User: The target is a nuclear transport factor 2 family protein from Rhabdothermincola.

Target sequence: MSGPDALARRAAQRYVDAVNDADGERLLALFDEHATLLHPTGRYEGHASIRRFYEEIVFAGRARLRPGRLVAEDRTAMLEFFATSPLADADAAPLRTLDVFTVDGNGAITELVVYYL

Starting nanobody, numbered sequentially: QVQLQESGGGLVQTGGSLRLSCKASGRTLSLIFMAWSRQAPGKQREFVASISMIFGITYYSGSVKGRFTVSRDNAKETVYLQMNDLKPEDSAVYYCAATTGIDGYENVEDYDYWGRGTQVTVSS

Computed backbone of the complex, before any changes:
């Protein structure tokens, strides 16, 4: 097991799995209680706000994340996603994002920043 | 923060088609939903169709389902309403609306941003 970059890498990988499984409880367990999601649509602070975003938008949209490049150093992981929905029109472009995960010493996500490409 | 401008309205015969466009400008990446509403003279404004901006998921009122299609061009930040098999009952001012609210699937009339509207008139 490597050091803090392994914690950040694992958090990013577990995030993808939890979203693709539509497992809201497992997803929230990855976040620190006071974590912040910085998304182009807004700032979502704490478990209640983050839960609502994922349930109302991501899970309701039946999002499917296809991960791309993953780079981790120290307590930061940067992961590319290509997100789609089977509910979208067939010609809807995949949403391409860069997600930046910051974890604490226990590997809990304290901040997730999402950039659209 | 966001400005909306509709276009594409006009006069069309029953059974015809029109395509409306709504161009969004400003801080458009913050938008979660965009939608179309319409208002006929003397009537309340009513929901027509909406689209989620993150995944492009569409919702329709029962009166237009199967005849109208909402879509989005993310590159231009434009939402379209393709209206087919038009009926005189579809005559109204059509408004584009948008929101940053997560709960915007059904409460379009509470959306944050509204365009000026474009007239659609369907003749017999």
């Amino acid at each position: 097991m490597s050091g803090p970059d392994a914690l950040a890498r694992r958090a990013a990988q577990r995030y993808v799995d939890a979203v693709n499984d539509a497992d809201g409880e497992r997803l929230l367990a990855l976040f620190d209680e006071h974590a912040t999601l910085l998304h182009p649509t807004g700032r979502y602070e704490g478990h209640a706000s983050i839960r609502r975003f994922y349930e109302e938008i991501v899970f309701a949209g039946r999002a499917r994340l296809r991960p791309g490049r993953l780079v981790a150093e120290d307590r930061t992981a940067m992961l590319e996603f290509f997100a789609t929905s089977p509910l979208a029109d067939a010609d809807a472009a995949p949403l391409r994002t860069l997600d930046v995960f910051t974890v604490d010493g226990n590997g809990a996500i304290t901040e997730l920043v999402v950039y659209y490409l | 923060q966001v400005q909306l401008q509709e276009s594409g309205g006009g006069l069309v015969q029953t059974g015809g088609s029109l395509r409306l466009s709504c161009k969004a400008s400003g801080r458009t990446l913050s938008l979660i939903f965009m939608a179309w509403s319409r208002q006929a003279p003397g009537k309340q404004r009513e929901f027509v169709a909406s689209i989620s901006m993150i995944f492009g998921i569409t919702y329709y009122s029962g009166s237009v389902k199967g005849r109208f299609t909402v879509s989005r061009d993310n590159a231009k930040e434009t939402v379209y309403l393709q209206m087919n098999d038009l009926k005189p009952e579809d005559s109204a001012v059509y408004y584009c609306a948008a929101t940053t609210g997560i709960d915007g699937y059904e409460n379009v009339e509470d959306y944050d941003y509204w365009g000026r509207g474009t007239q659609v008139t369907v003749s017999s």

Model: All structures and binding effects here are computed, not measured, and may be mistaken.

User: Binder Leu31 grazes target Thr41, and binder Ile57 rests on target Gly61 and Leu87. Does p.Leu31Gln + p.Ile57Tyr gain affinity?

Model: No, predicted affinity falls. No reliable binding position emerges. Both swaps replace aliphatic side chains with more polar ones, and either could be responsible.

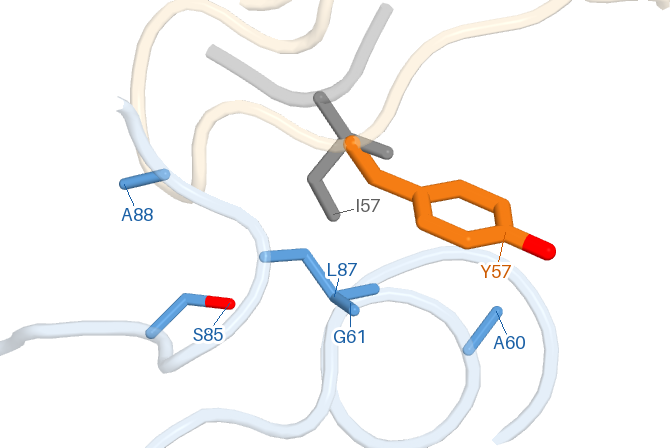
The p.Ile57Tyr swap near target Gly61 and Leu87, with the old side chain gray, the new one orange and target residues blue. Dashes in these pictures mark polar contacts in a single prediction; some don't hold up in repeat predictions, and the text doesn't count them.

User: Binder Ser52 has no stable contact, while binder Ile57 meets target Gly61 and Leu87. Following p.Ser52Lys + p.Ile57Val, how does binding compare with the running best?

Model: It is predicted to be worse. The placement is uncertain, so the added charge and the shortened side chain both remain suspects.

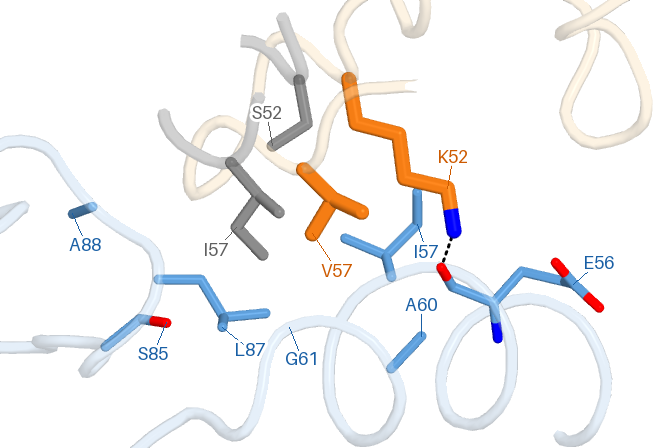
The p.Ser52Lys + p.Ile57Val swaps near target Glu56, Ile57, Gly61 and Leu87.

User: Binder Leu29 touches target Tyr116, and binder Ile32 touches target Thr41 and Ile57. In CDR3, Ile102 lies against target Tyr44, Phe53, Glu56 and Ile57. Claim: p.Leu29Trp + p.Ile32Val + p.Ile102Leu binds about as well as the running best. True or false?

Model: False; it is predicted to bind better and becomes the running best. Trp29 meets target Pro40 instead, Val32 keeps the same partners, and Leu102 adds target Arg52. Leucine's branching may suit that patch, though no swap can be credited individually.

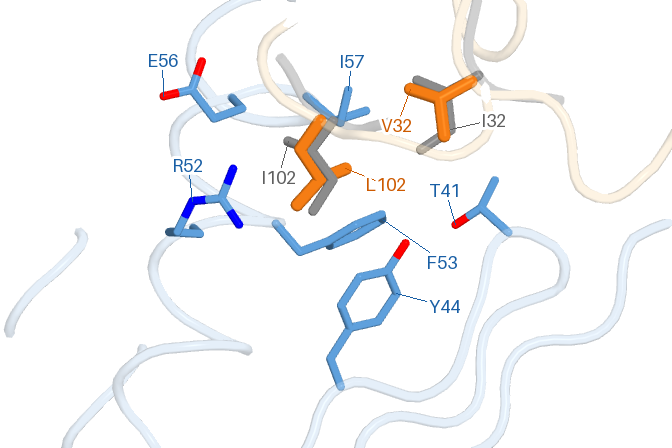
The p.Ile32Val + p.Ile102Leu swaps with target Thr41, Tyr44, Arg52, Phe53 and Ile57.

User: In CDR2, Ile54 contacts target Phe53 and Ile57, Phe55 covers target Ala63, Ala83, Thr84 and Ser85, and Gly56 has no regular partner. Tell me plainly whether p.Ile54Leu + p.Phe55Leu + p.Gly56Asp helps or harms.

Model: It harms predicted binding greatly. The model cannot place this design confidently. Losing the aromatic ring and the flexible glycine together may disrupt the loop's fit.

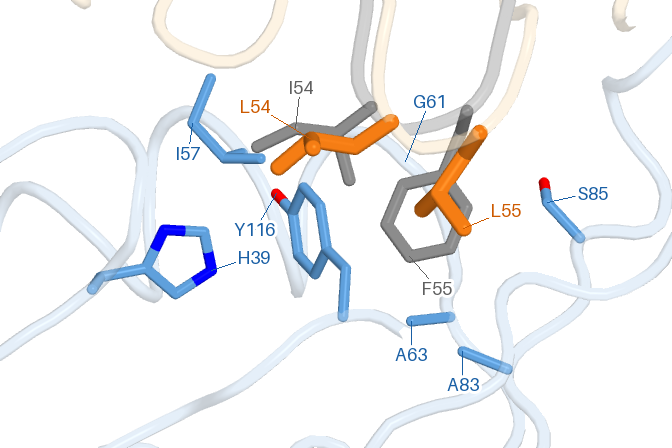
The p.Ile54Leu + p.Phe55Leu swaps near target Ile57, Ala63, Ala83 and Ser85.

User: Binder Val32 sits against target Thr41 and Ile57, and binder Ile57 against target Gly61 and Leu87. Might p.Val32Pro + p.Ile57Met bind more poorly?

Model: Yes, much poorer binding is expected. No dependable complex emerges. Proline could distort CDR1, or flexible methionine could fit less snugly than isoleucine.

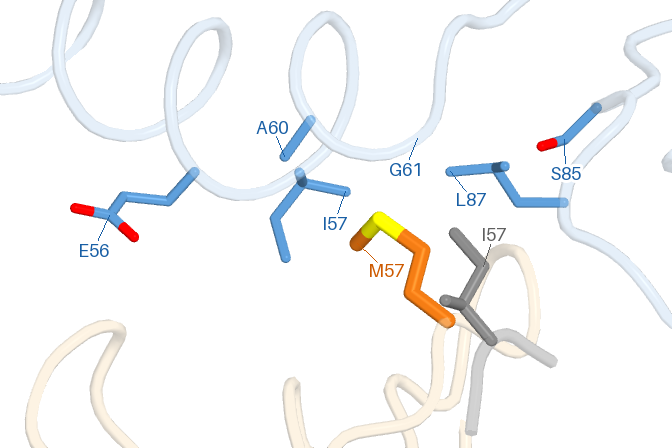
The p.Ile57Met swap near target Ile57, Gly61 and Leu87.

User: Binder Leu102 contacts target Tyr44, Arg52, Phe53, Glu56 and Ile57. Binder Asp103 forms a salt bridge with that arginine, and Tyr105 has no lasting contact. Does p.Leu102Ile + p.Asp103Gly + p.Tyr105Arg raise affinity?

Model: No, predicted affinity drops sharply. The binding position is unresolved. Removing the salt bridge and adding positive charge near target Arg52 are plausible causes, though neither is isolated.

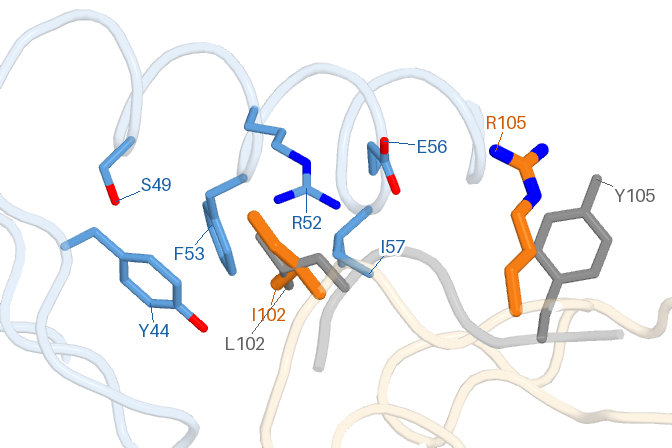
The p.Leu102Ile + p.Tyr105Arg swaps near target Tyr44, Arg52, Phe53 and Glu56.

User: Binder Phe55 lies over target Ala63, Ala83, Thr84 and Ser85. How does p.Phe55His compare with the running best?

Model: It is predicted to bind worse. The nanobody docks differently, with His55 against target Arg69 and hydrogen-bonded to target Glu80. The original alanine-lined patch probably prefers a nonpolar ring.

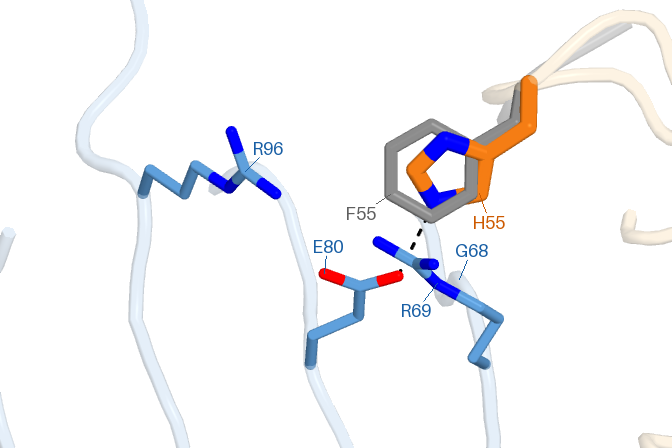
The p.Phe55His swap near target Arg69 and Glu80, with the old binder laid onto the new pose.

User: Binder Ser52 makes no consistent target contact. Claim: p.Ser52Asn and the running best bind about equally. True or false?

Model: False; the variant is predicted to bind far better and becomes the running best. Asn52 only brushes target Ile57, while binder Val32 loses its contact with that residue. These contacts don't explain the gain; the amide might help hold CDR2 in shape.

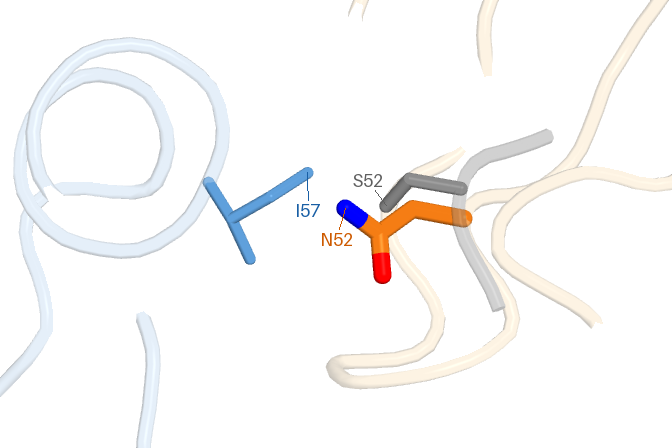
The p.Ser52Asn swap beside target Ile57.

User: Binder Val32 touches target Thr41, and binder Ile54 touches target Thr41 and Ile57. Does p.Val32His + p.Ile54Glu help or harm?

Model: It harms modelled binding severely. No trustworthy arrangement is found. Burying polar or charged groups where aliphatic side chains sat is probably costly.

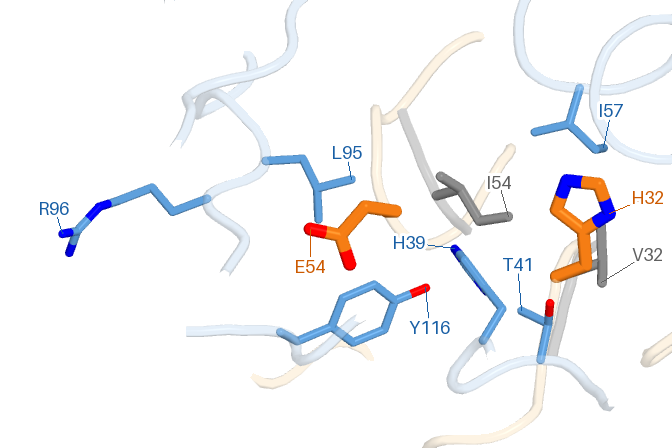
The p.Val32His + p.Ile54Glu swaps near target Thr41 and Ile57, with the variant laid onto the earlier design's pose.

User: Binder Phe33 leans on target Ile57, and binder Thr58 skims target Asp89. Might p.Phe33Met + p.Thr58Val bind more poorly?

Model: Yes, poorer binding is expected. Neither new residue keeps a stable contact, and binder Phe55 loses target Ala83. Removing the ring, or the hydroxyl near the aspartate, could account for it.

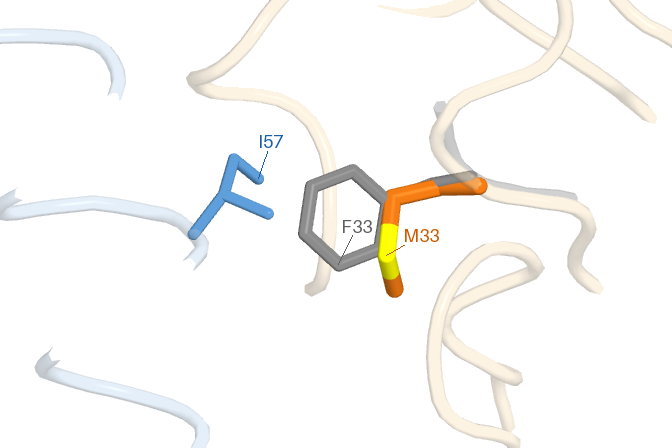
The p.Phe33Met swap beside target Ile57.

User: Binder Gly56 lightly touches target Ala88 and Asp89. Is p.Gly56Leu a gain-of-affinity swap?

Model: No, it greatly reduces predicted affinity. Leu56 only grazes target Ala88 and Ala92, and binder Phe55 loses target Ala83. Glycine's small size or backbone freedom probably lets CDR2 settle against this target loop.

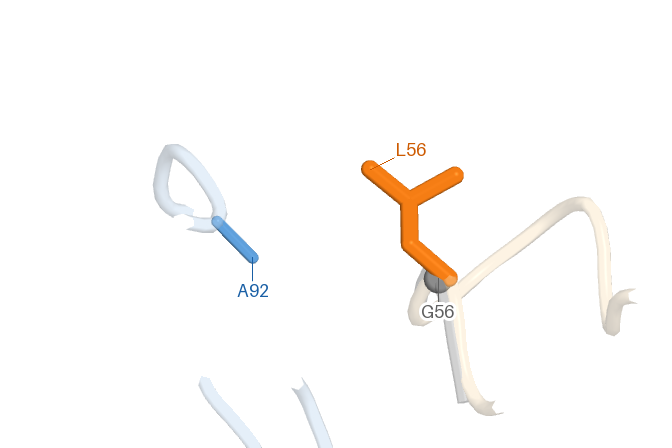
The p.Gly56Leu swap beside target Ala92.

User: Binder Phe33 rests against target Ile57. Following p.Phe33Ile, how does the design compare with the running best?

Model: It is predicted to bind far worse, with no reliable placement. Isoleucine is also hydrophobic, so the ring's shape seems to matter, consistent with the methionine design.

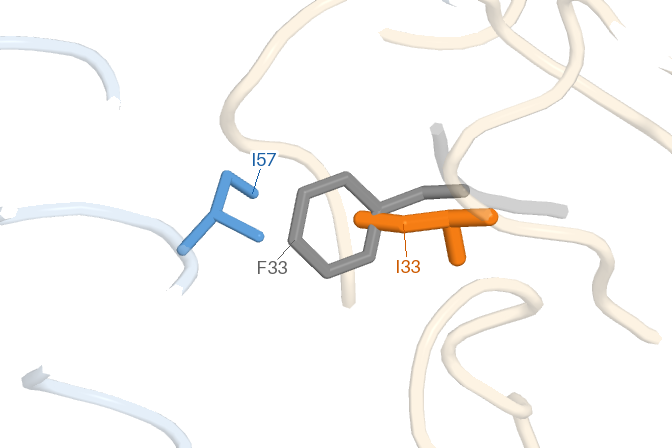
The p.Phe33Ile swap beside target Ile57.

User: Binder Phe33 contacts target Ile57, and binder Thr58 just reaches target Asp89. Claim: p.Phe33Tyr + p.Thr58Ser binds about as well as the running best. True or false?

Model: False; better binding is predicted, making this the running best. Tyr33 keeps a ring but only brushes target Ile57. Ser58 hydrogen-bonds to target Asp89, and binder Gly56 gains a backbone-to-backbone hydrogen bond with the same residue. Those bonds may explain the gain, but the swaps are not separated.

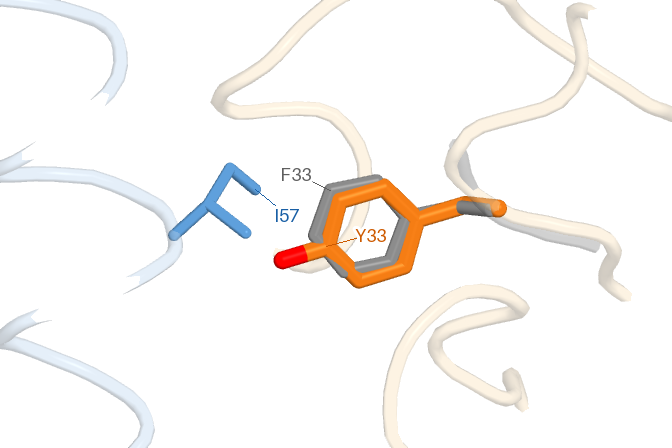
The p.Phe33Tyr swap beside target Ile57.

User: Binder Trp29 skims target Pro40, Thr41 and Tyr116. Binder Ile57 meets target Leu87 and Ala88, and Leu102 spans target Tyr44, Arg52, Phe53, Glu56 and Ile57. Does p.Trp29Leu + p.Ile57Val + p.Leu102Ile help or harm?

Model: It harms predicted binding badly. Leu29 lies on target Tyr116, Val57 keeps only target Leu87, and Ile102 loses target Glu56. Both hydrogen bonds to target Asp89 disappear. Shortening binder residue 57 may loosen its neighbors, though the other swaps could contribute.

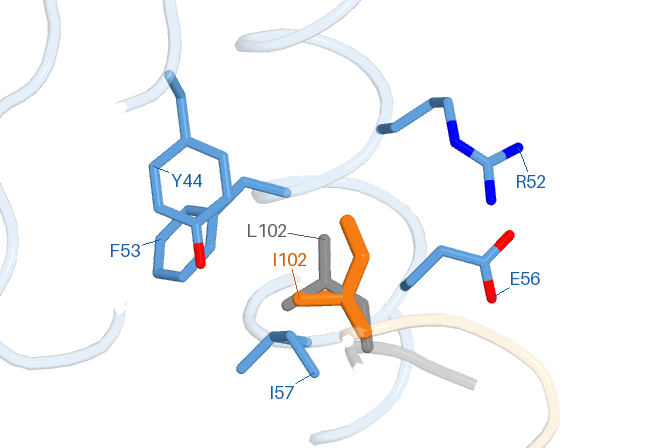
The p.Leu102Ile swap with target Tyr44, Arg52, Phe53, Glu56 and Ile57.

User: Binder Val32 touches target Thr41, and binder Ile57 touches target Leu87 and Ala88. Might p.Val32Trp + p.Ile57Phe bind more poorly?

Model: Yes, far poorer binding is expected. The model settles on no convincing complex. One or both aromatic side chains may be too bulky.

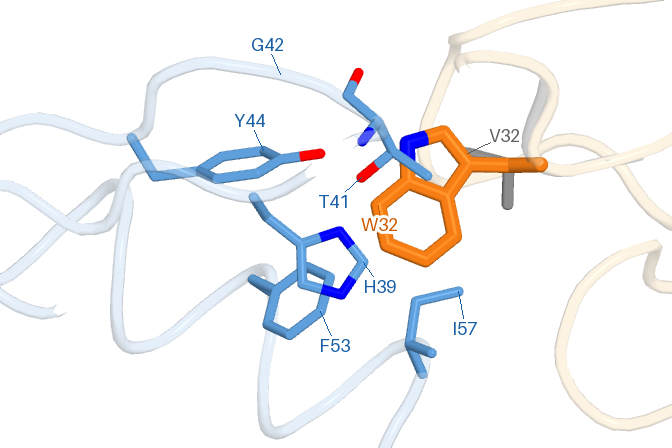
The p.Val32Trp swap near target His39, Thr41 and Tyr44, with the variant laid onto the earlier design's pose.

User: Binder Leu102 nestles among target Tyr44, Arg52, Phe53, Glu56 and Ile57. Does p.Leu102Tyr improve affinity?

Model: No, predicted affinity falls steeply. The docking becomes uncertain, perhaps because the site cannot easily accommodate a ring tipped with a hydroxyl.

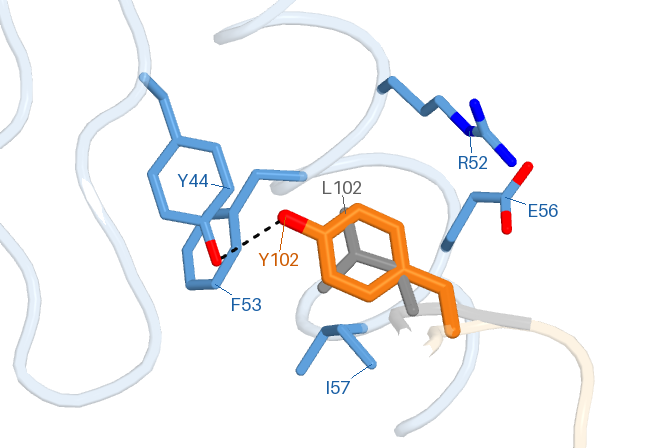
The p.Leu102Tyr swap near target Tyr44, Arg52, Phe53, Glu56 and Ile57.

User: With binder Leu102 in that same patch, how does p.Leu102Phe compare with the running best?

Model: It is predicted to bind worse, though the loss is smaller than with tyrosine. Phe102 keeps all of leucine's partners, so the contacts alone don't explain it. The rigid ring may fit less comfortably, with tyrosine's hydroxyl adding a further cost.

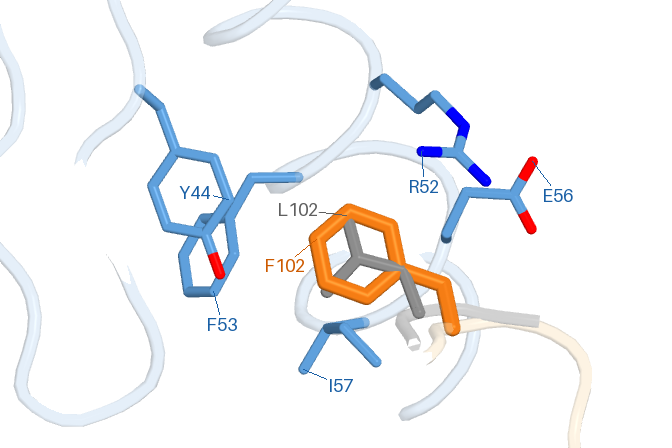
The p.Leu102Phe swap with target Tyr44, Arg52, Phe53, Glu56 and Ile57.

User: Which design is best overall?

Model: The one carrying p.Leu29Trp + p.Ile32Val + p.Phe33Tyr + p.Ser52Asn + p.Thr58Ser + p.Ile102Leu. It has a confidently modelled interface and is predicted to bind far better than the starting nanobody.

Its sequence: QVQLQESGGGLVQTGGSLRLSCKASGRTWSLVYMAWSRQAPGKQREFVASINMIFGISYYSGSVKGRFTVSRDNAKETVYLQMNDLKPEDSAVYYCAATTGLDGYENVEDYDYWGRGTQVTVSS

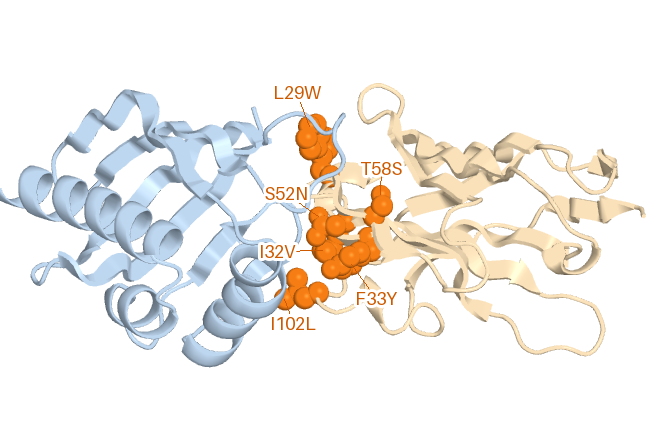
The whole final complex, with the target pale blue, the binder pale orange and side chains that differ from the start as orange spheres.

User: What does this target want from a binder?

Model: The predictions favor closely fitted nonpolar side chains with a few polar anchors. In CDR3, Leu102 fills the patch around target Tyr44, Phe53 and Ile57, while Asp103 pairs with target Arg52.

In CDR2, Ile54 meets target Thr41 and Ile57, Phe55 covers target Ile57, Ala63, Ala83 and Ser85, and binder Ile57 rests on target Leu87 and Ala88. The Gly56 backbone and Ser58 hydrogen-bond to target Asp89. Asn52 brings a large predicted gain despite little direct contact.

In CDR1, the predictions favor compact Val32 against target Thr41 and an aromatic ring at 33. Trp29 is carried along, but its own contribution is unclear.

Single swaps argue against isoleucine at binder position 33, histidine at 55, leucine at 56, and phenylalanine or tyrosine at 102. On the weaker evidence of combined swaps, the predictions also disfavor bulk or proline at 32, charge at 54, replacing binder Ile57, and losing the Asp103 salt bridge.